The target was a bacterial Roadblock/LAMTOR2 domain-containing protein.

Target sequence: MKELFDDILSLEDVHGIVVSSHEGEILFSEPSLETDTALPLFIRTLGTVREADMLFEKSRIYVRRTDTGYLVVLLGLFASGAMLRLHVDMVLPSLKDRGKGKGLRSLFRRNK

Starting antibody Fv, with residues numbered sequentially along each chain: VH: QVQLKESGPGLVAPSQSLSITCTVSGFSLTSFGVNWVRQPPGKGLEWLGMIRSSGTAHYNSALKSRLSISKDNSKSQVFLKMNSLHTDDTARYYCARVYRRSLDYWGQGTTLTVSS VL: DIQMTQSPASLSASVGETVTITCRASGNVYQLVAWYQQKQGKSPQLLVYYYSTLADGVPSRFSGSGSGTQYSLKINSLQPEDFGSYYCQHAYEPPFTFGGGTKLEIK

Backbone model:
Amino acid sequence: MKELFDDILSLEDVHGIVVSSHEGEILFSEPSLETDTALPLFIRTLGTVREADMLFEKSRIYVRRTDTGYLVVLLGLFASGAMLRLHVDMVLPSLKDRGKGKGLRSLFRRNK
Amino acid sequence: QVQLKESGPGLVAPSQSLSITCTVSGFSLTSFGVNWVRQPPGKGLEWLGMIRSSGTAHYNSALKSRLSISKDNSKSQVFLKMNSLHTDDTARYYCARVYRRSLDYWGQGTTLTVSS
Amino acid sequence: DIQMTQSPASLSASVGETVTITCRASGNVYQLVAWYQQKQGKSPQLLVYYYSTLADGVPSRFSGSGSGTQYSLKINSLQPEDFGSYYCQHAYEPPFTFGGGTKLEIK
């Protein structure tokens, strides 16, 4: 299942990736997050934002709303937005609600 | 299979310039960045700089005025140039490939001695 | 620029012991930390990236941990092939500085 994001994580200037519920529950991250991360709070402020490429003083965050939450990509300042969006579009179909009996959480269970 | 190999002059006099070539195989310089790292005898690793797949370079702040990194994608070569050499620049020089914010493959390194 | 302060500078241990090497970053590196092993006369080799993910082929007796500015490499049940030098590096924003290194020797 980590293979799902391998192409995104292999792009230059991608610092990490986070998958959450709309309410900010973290379902997956690579690298693994600290327990006191501010990401759940940040995600709750997104509301109905469908897509955003946000520039901060020393970082950049790309966000895409999905059927079940958000895909959040942590970036350095020199990341290519066009290449990132292309690779995100390729992954989105695998993040849709799987329907009966299975949720997004089953994609991110790891034997480790 | 991924390989990197450094080639340089070996011995250079003080105040002259260094030019080292990193030749890569098994991957494309249009897809992966490369870093330069040196190690003086008996000492630790020092990051010198990098070149991104895009061709943008970044340098060690203390050495920036003396360093230049460039590449030729079609020849699979990355170039390190350093001006105004001092005896303190004596070291083993490595190039290494970037993967997932780390250096996963390293060349064997080439030794530079700066001596009169 | 972020500096990496690595300790101890040298360490003596016996086969079968457990050791821990630490790095402190002068600012937050957001878990973008790598660890390398260098055996004498050889090039460095990647052990850990993303602070805790083992590179391919690295034995499970190695583990990385940390958060914020504090990171550690732990080696359980030392083997003869584990002796050598170890370096941390951050990979947040350039320059990607290394720690000063730890020389791990046979006791």
């Amino acid at each position: 299942m980590k293979e799902l994001f391998d192409d995104i994580l292999s792009l230059e200037d991608v610092h990490g990736i986070v998958v959450s519920s709309h309410e900010g529950e973290i379902l997956f991250s690579e690298p693994s997050l600290e327990t006191d991360t501010a990401l759940p709070l940040f995600i709750r402020t997104l509301g109905t934002v469908r897509e955003a490429d946000m520039l901060f003083e020393k970082s950049r965050i790309y966000v895409r709303r999905t059927d079940t939450g958000y895909l959040v990509v942590l970036l350095g300042l020199f990341a290519s937005g066009a290449m990132l969006r292309l690779h995100v579009d390729m992954v989105l179909p695998s993040l849709k609600d799987r329907g009966k009996g299975k949720g997004l959480r089953s994609l991110f269970r790891r034997n480790k | 299979q991924v390989q990197l190999k450094e080639s340089g002059p070996g011995l250079v006099a003080p105040s002259q310039s260094l030019s080292i070539t990193c030749t890569v195989s098994g991957f494309s310089l249009t897809s992966f960045g490369v870093n330069w790292v040196r190690q003086p005898p008996g000492k630790g690793l020092e990051w010198l700089g990098m070149i991104r797949s895009s061709g943008t370079a970044h340098y060690n702040s203390a050495l920036k005025s003396r360093l230049s990194i460039s590449k030729d994608n079609s020849k699979s070569q990355v170039f390190l140039k350093m001006n105004s050499l001092h005896t303190d620049d004596t070291a083993r020089y490595y190039c290494a490939r970037v993967y997932r914010r780390s250096l996963d493959y390293w060349g064997q390194g080439t030794t530079l001695t700066v001596s009169s | 620029d972020i500096q990496m302060t690595q300790s101890p500078a040298s360490l003596s241990a016996s086969v079968g012991e457990t050791v821990t090497i630490t790095c402190r970053a002068s600012g937050n590196v957001y878990q973008l930390v790598a660890w390398y092993q260098q055996k004498q006369g050889k090039s460095p080799q990647l052990l850990v990236y993303y602070y805790s993910t083992l590179a391919d082929g690295v034995p499970s007796r190695f583990s990385g941990s940390g958060s914020g500015t504090q990171y550690s490499l732990k080696i359980n049940s030392l083997q003869p092939e584990d002796f050598g030098s170890y370096y941390c590096q951050h990979a947040y924003e350039p320059p990607f500085t290394f720690g000063g290194g730890t020389k791990l020797e046979i006791k």

Every structure and every effect on binding described here was predicted by computer, and none was measured.

Relative to the starting design, heavy V98→L together with light E93→V made the predicted interaction with the target stronger. Heavy position 98, in CDR-H3, had no consistent target contact as either valine or leucine. Light E93, in CDR-L3, had only grazed the target's H15, G76 and L77, and the valine grazed its K58 instead. Elsewhere, heavy Y99 moved its hydrogen bond from the target's D6 to S10, light G68 lost a backbone hydrogen bond to the target's E34, and light Y92 lost one to the backbone of the target's K58.

These contacts did not explain the gain. Removing a glutamate may have helped against a site rich in acidic residues, or the leucine may have adjusted the CDR-H3 loop, but neither substitution was tested alone. Both were carried forward, and this variant became the incumbent, the best design so far.

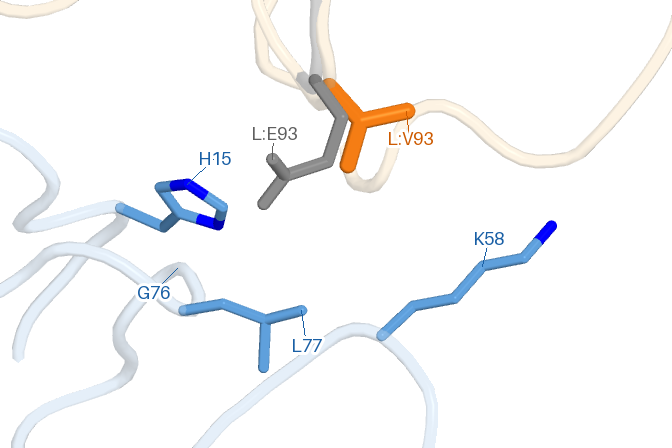
Light E93→V beside the target's H15, K58, G76 and L77, with the old side chain in gray, the new one in orange and target residues in blue. Here and below, any dashes link polar atoms that lie close in one sampled model; the text follows the consensus of the predictions, so the two can differ.

For the variant combining heavy R52→F and heavy Y99→A, the predicted strength of binding shrank sharply. In the incumbent, heavy R52 of CDR-H2 lay against the target's E12 and F78 and formed a salt bridge with its D13, while heavy Y99 of CDR-H3 rested on the target's S10 and hydrogen-bonded to it. The variant could not be placed reliably on the target, so it had no new contacts to read. Phenylalanine cannot form a salt bridge, and alanine's side chain cannot form a hydrogen bond. Either loss could have been responsible, and both substitutions were dropped.

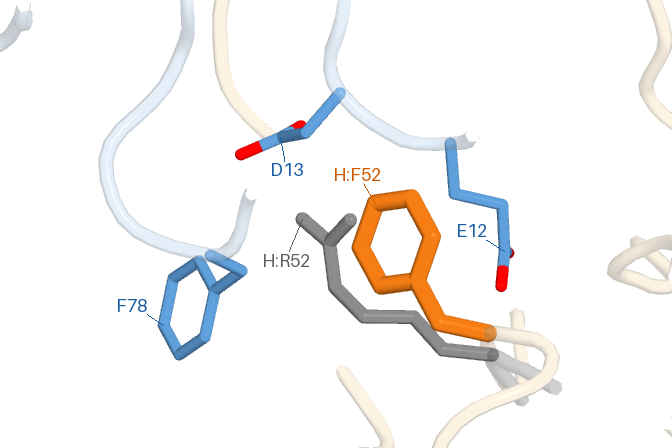
Heavy R52→F, laid onto the incumbent's pose, with the target's E12, D13 and F78.

For heavy R52→L on its own, the predicted verdict on binding was strongly unfavorable. No dependable complex emerged, which showed that a change at this position alone could undo the modelled interface. Arginine can do two jobs, packing with its hydrocarbon stem and pairing with a carboxylate through its charged tip. Leucine is shorter and offers only packing, so it probably left the target's acidic E12–D13 loop without a partner it needed. The arginine stayed.

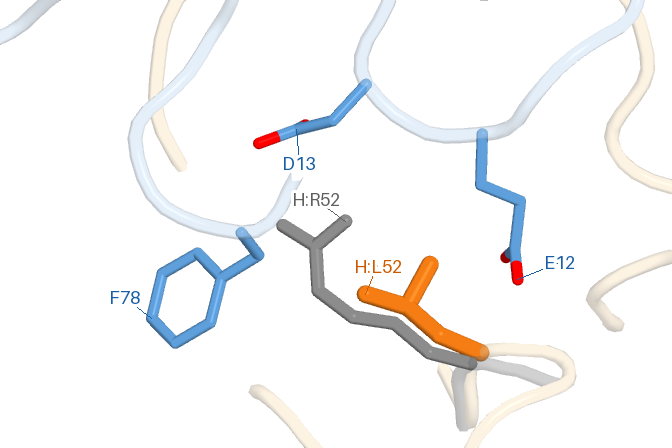
Heavy R52→L, superimposed on the incumbent's pose, near the target's E12, D13 and F78.

Heavy S53→D, applied to the incumbent, yielded a far looser predicted binder. Heavy S53, the next residue along CDR-H2, had hydrogen-bonded to the target's E12 through both its backbone and its side chain. With aspartate there, the antibody found no convincing position on the target. A serine hydroxyl can donate a hydrogen bond to a carboxylate, whereas aspartate is normally an acceptor and carries the same charge as E12. The substitution likely turned an attraction into a repulsion, and it was discarded.

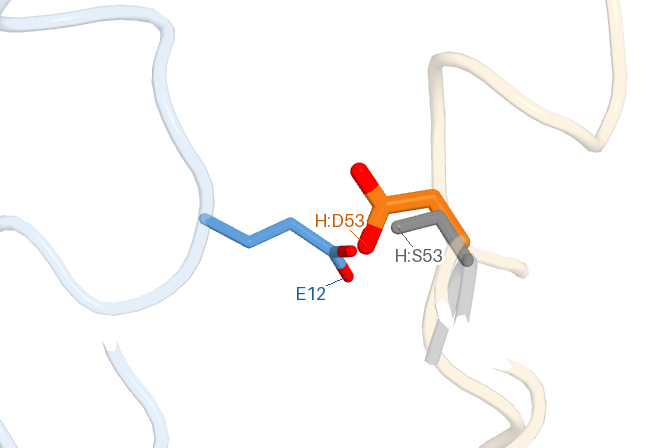
Heavy S53→D, laid onto the incumbent's pose, next to the target's E12.

Compared with the incumbent, heavy Y99→R strengthened the modelled interaction. The tyrosine had packed against the target's S10 and hydrogen-bonded to it. Arginine kept both interactions and added a salt bridge with the target's D6. Those two target residues lie about one turn apart on the same face of a helix, so a long, flexible side chain with several hydrogen-bond donors can reach both. The added charge pairing, made without giving up S10, was the likely source of the gain. This variant became the incumbent.

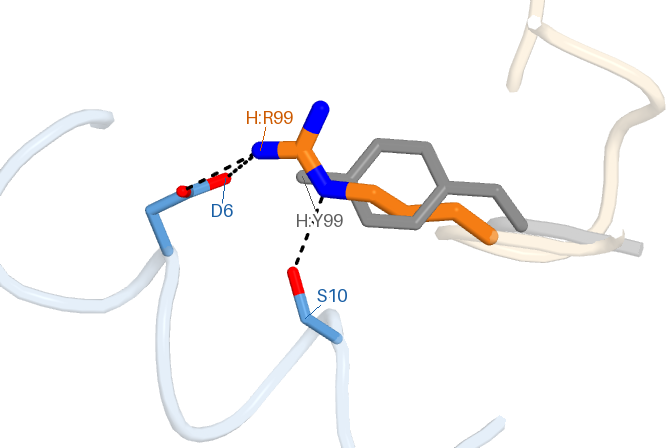
Heavy Y99→R with the target's D6 and S10.

When heavy R52→L was tried again, now alongside heavy R99, the computed strength of binding fell steeply. The arginine it replaced had still been bridging to the target's D13 and lying against E12 and F78, and the leucine variant again gave no trustworthy complex. The new salt bridge on the target's helix evidently could not make up for what was lost at its loop. The incumbent was unchanged.

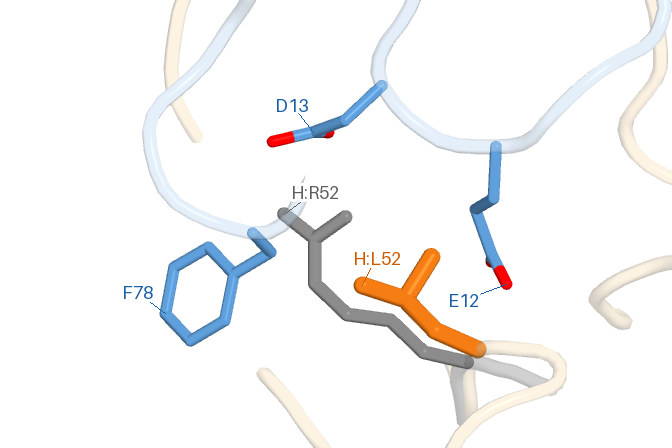
Heavy R52→L, overlaid on the pose of the incumbent carrying heavy R99, with the target's E12, D13 and F78.

For heavy S53→V paired with light Y49→W, the predicted verdict was heavily unfavorable. Heavy S53 had been hydrogen-bonded to the target's E12, while light Y49, a framework residue just before CDR-L2, had only brushed the target's E30. The variant's placement was too uncertain to interpret. Valine, like aspartate before it, lacks the hydroxyl that serine offered to E12, and tryptophan is bulkier than tyrosine. Because the substitutions came together, the loss could not be assigned to either, and neither was kept.

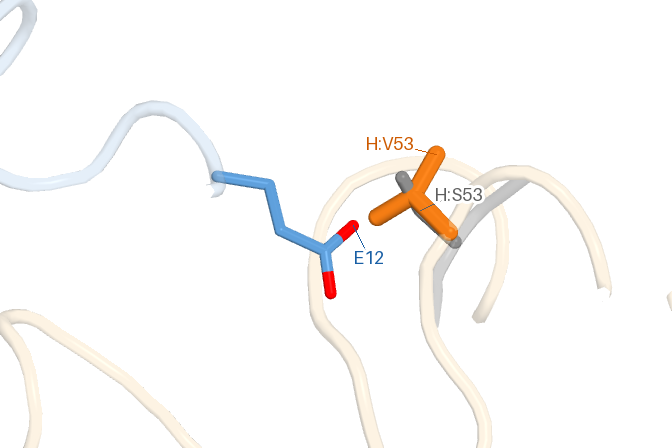
Heavy S53→V, laid onto the incumbent's pose, beside the target's E12.

Introducing heavy R100→H gave a binder expected to be much looser. Heavy R100, in CDR-H3, had formed a salt bridge with the target's D6 and lain against L9 on the same helix. The histidine variant did not settle into a credible complex. Histidine is shorter than arginine and mostly uncharged at neutral pH, so it probably could neither pair well with D6 nor cover L9 in the same way. Heavy R99 also bridged to D6, but it was apparently no substitute for its neighbour, and heavy R100 was retained.

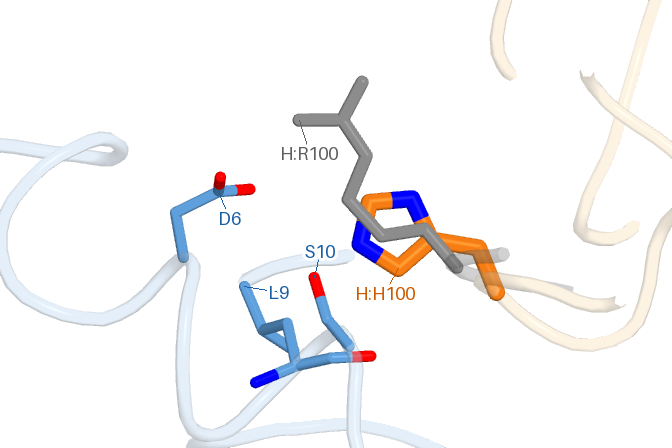
Heavy R100→H with the target's D6, L9 and S10.

Set against the incumbent, light Y49→W alone made the predicted interaction far weaker. The tyrosine's slight contact with the target's E30 hardly explained why the tryptophan variant had no reliable binding position. One possibility was that the larger ring disturbed the adjacent CDR-L2, where light Y50 and Y51 lay against the target's stretch from E30 to S32. Since this substitution was enough to cause a collapse, the earlier paired variant said little about heavy S53→V itself. Light Y49 stayed.

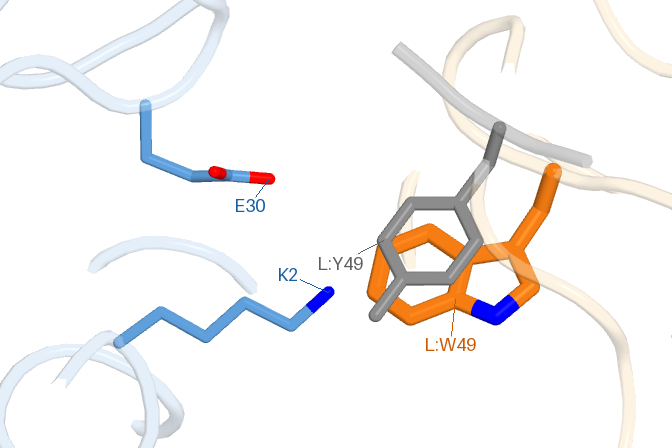
Light Y49→W with the target's K2 and E30.

With heavy R52→G and heavy S54→P together, the modelled strength of binding dropped drastically. Heavy R52 had engaged the target's E12, D13 and F78, whereas heavy S54 had merely skimmed E12. No well-defined complex remained. Glycine removed the arginine side chain entirely, and proline restricts the backbone, which could have reshaped CDR-H2 right beside heavy S53. The leucine variants suggested that losing the arginine would have been enough, so the proline's own effect remained unknown. Both substitutions were set aside.

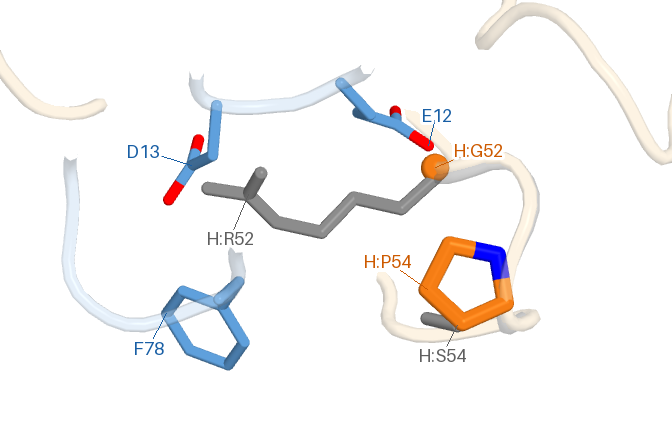
Heavy R52→G and heavy S54→P, laid onto the incumbent's pose, with the target's E12, D13 and F78.

In the case of heavy R52→Y, the computed verdict was decidedly unfavorable. In principle, tyrosine could have stacked against the target's F78 and offered a hydroxyl to its E12 or D13, yet the variant could not be positioned with any certainty. Phenylalanine, leucine, glycine and tyrosine differ widely in size and shape, but all lack a positive charge. The simplest inference was that the salt bridge to D13, along with the reach to make it, was what mattered here. The incumbent stood.

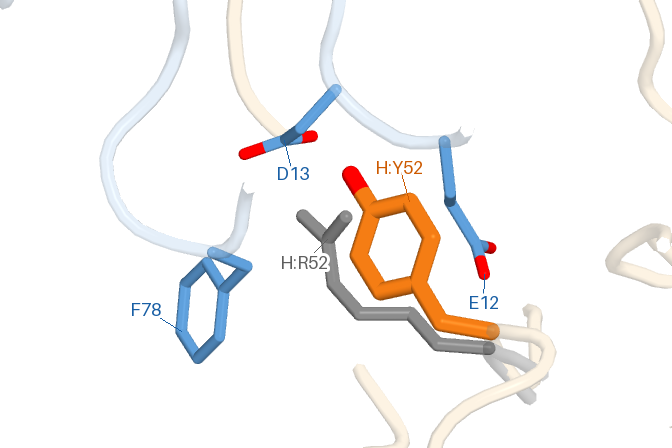
Heavy R52→Y, superimposed on the incumbent's pose, near the target's E12, D13 and F78.

Heavy F32→Q produced a binder predicted to be about equivalent to the incumbent. This CDR-H1 residue only grazed the target's S10, whether it was phenylalanine or glutamine, which may be why swapping an aromatic ring for a polar amide mattered so little. Heavy R52 gained a salt bridge with the target's E12 in this variant, without any clear benefit overall. The substitution was not carried forward.

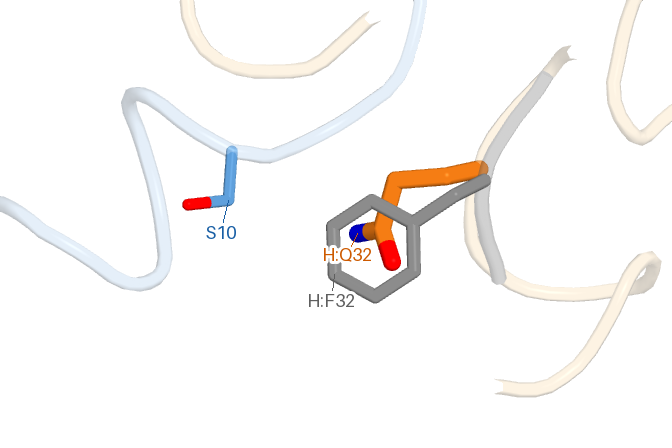
Heavy F32→Q next to the target's S10.

Relative to the incumbent, light Q31→D greatly weakened the predicted interaction. Light Q31, in CDR-L1, had rested against the target's P31 and hydrogen-bonded to the backbone of its S32. The aspartate variant offered no dependable complex to compare. Aspartate is one carbon shorter and lacks the amide that lets glutamine donate a hydrogen bond. It also brought a negative charge toward a stretch of the target containing E30 and E34. Any of these differences could have contributed, and the glutamine was kept.

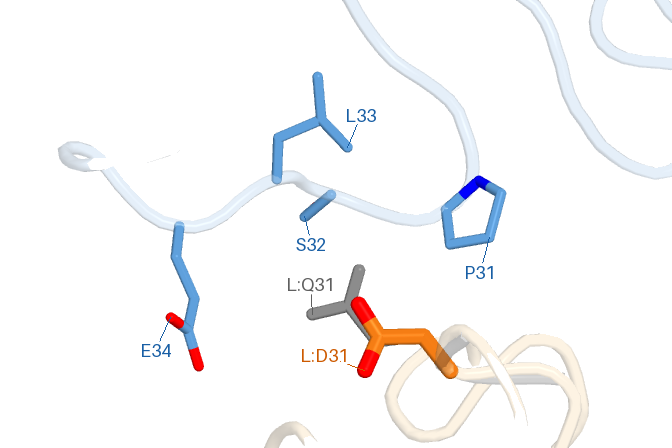
Light Q31→D, laid onto the incumbent's pose, with the target's P31, S32, L33 and E34.

For the heavy R99→S variant, the expected strength of binding shrank severely. Arginine had bridged to the target's D6 while packing against and hydrogen-bonding to its S10, and with serine the antibody had no reliable placement. Loss of charge was unlikely to be the whole reason, because the uncharged tyrosine had supported a complex earlier. Tyrosine and arginine are both long enough to reach the target's helix, and serine probably was not. Heavy R99 remained.

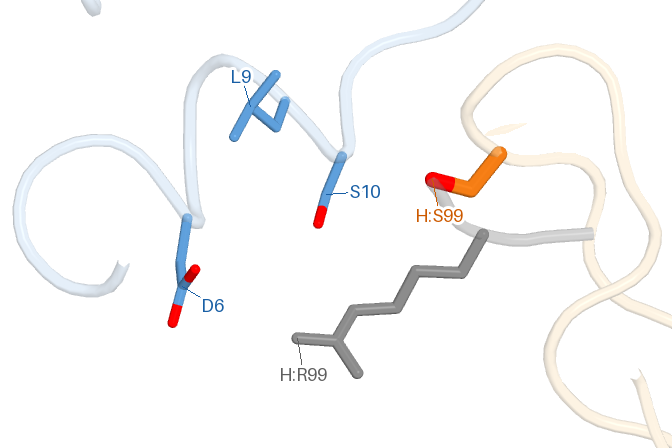
Heavy R99→S with the target's D6, L9 and S10.

For heavy R101→K, the predicted verdict on binding was favorable. In the incumbent, this CDR-H3 arginine formed a salt bridge with the target's D13 and lay against its H15, and lysine preserved both interactions. Heavy R52 also gained a salt bridge with the target's E12. That same bridge had appeared with heavy F32→Q to no clear advantage, so the contacts did not fully explain the improvement. Lysine's smaller charged tip may simply have fitted better between D13 and H15. The substitution was kept.

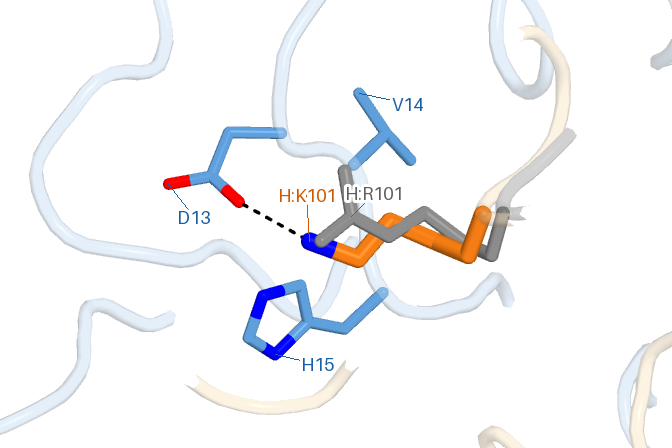
Heavy R101→K with the target's D13, V14 and H15.

That variant was the best design overall. It carried heavy V98→L, Y99→R and R101→K together with light E93→V, and it was predicted to bind far better than the starting antibody, with a confidently modelled interface.

Final sequence: VH: QVQLKESGPGLVAPSQSLSITCTVSGFSLTSFGVNWVRQPPGKGLEWLGMIRSSGTAHYNSALKSRLSISKDNSKSQVFLKMNSLHTDDTARYYCARLRRKSLDYWGQGTTLTVSS VL: DIQMTQSPASLSASVGETVTITCRASGNVYQLVAWYQQKQGKSPQLLVYYYSTLADGVPSRFSGSGSGTQYSLKINSLQPEDFGSYYCQHAYVPPFTFGGGTKLEIK

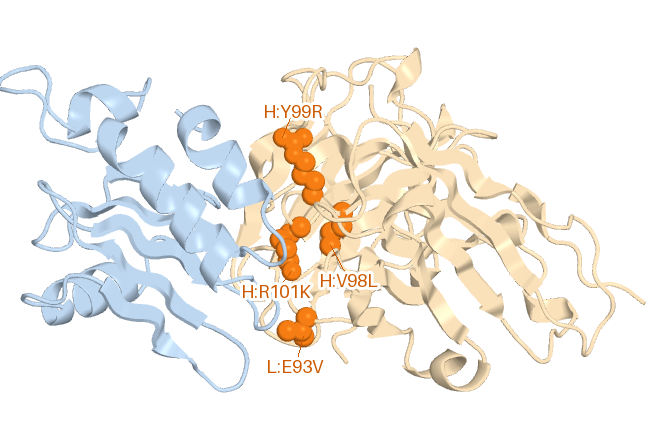
The whole final complex, with the target in pale blue, the binder in pale orange and the side chains that differ from the start as orange spheres.

Against this target, the predictions favored long, positively charged side chains facing its acidic residues. At the target's helix, they favored arginine at heavy 99, spanning D6 and S10, and arginine at heavy 100, pairing with D6 and covering L9. At the E12–D13 loop, they favored arginine at heavy 52, a small hydrogen-bond donor such as serine at heavy 53, and lysine over arginine at heavy 101.

Around those charges, the best model relied on packing and neutral hydrogen bonds. Light Q31, Y50, Y51 and T53 engaged the target's stretch from E30 to S32, light L32 and Y92 lay against its H15, and heavy T56 and H58 lay against its F78. Of these binder positions, only light 31 was varied, so the rest were supported by their contacts alone. Heavy L98 and light V93 were favored as a pair, and heavy 32 tolerated a polar replacement.

The predictions argued against uncharged residues at heavy 52, shorter side chains at heavy 99 or 100, aspartate at heavy 53 or light 31, and the extra bulk of tryptophan at light 49, even though that position made little direct contact with the target.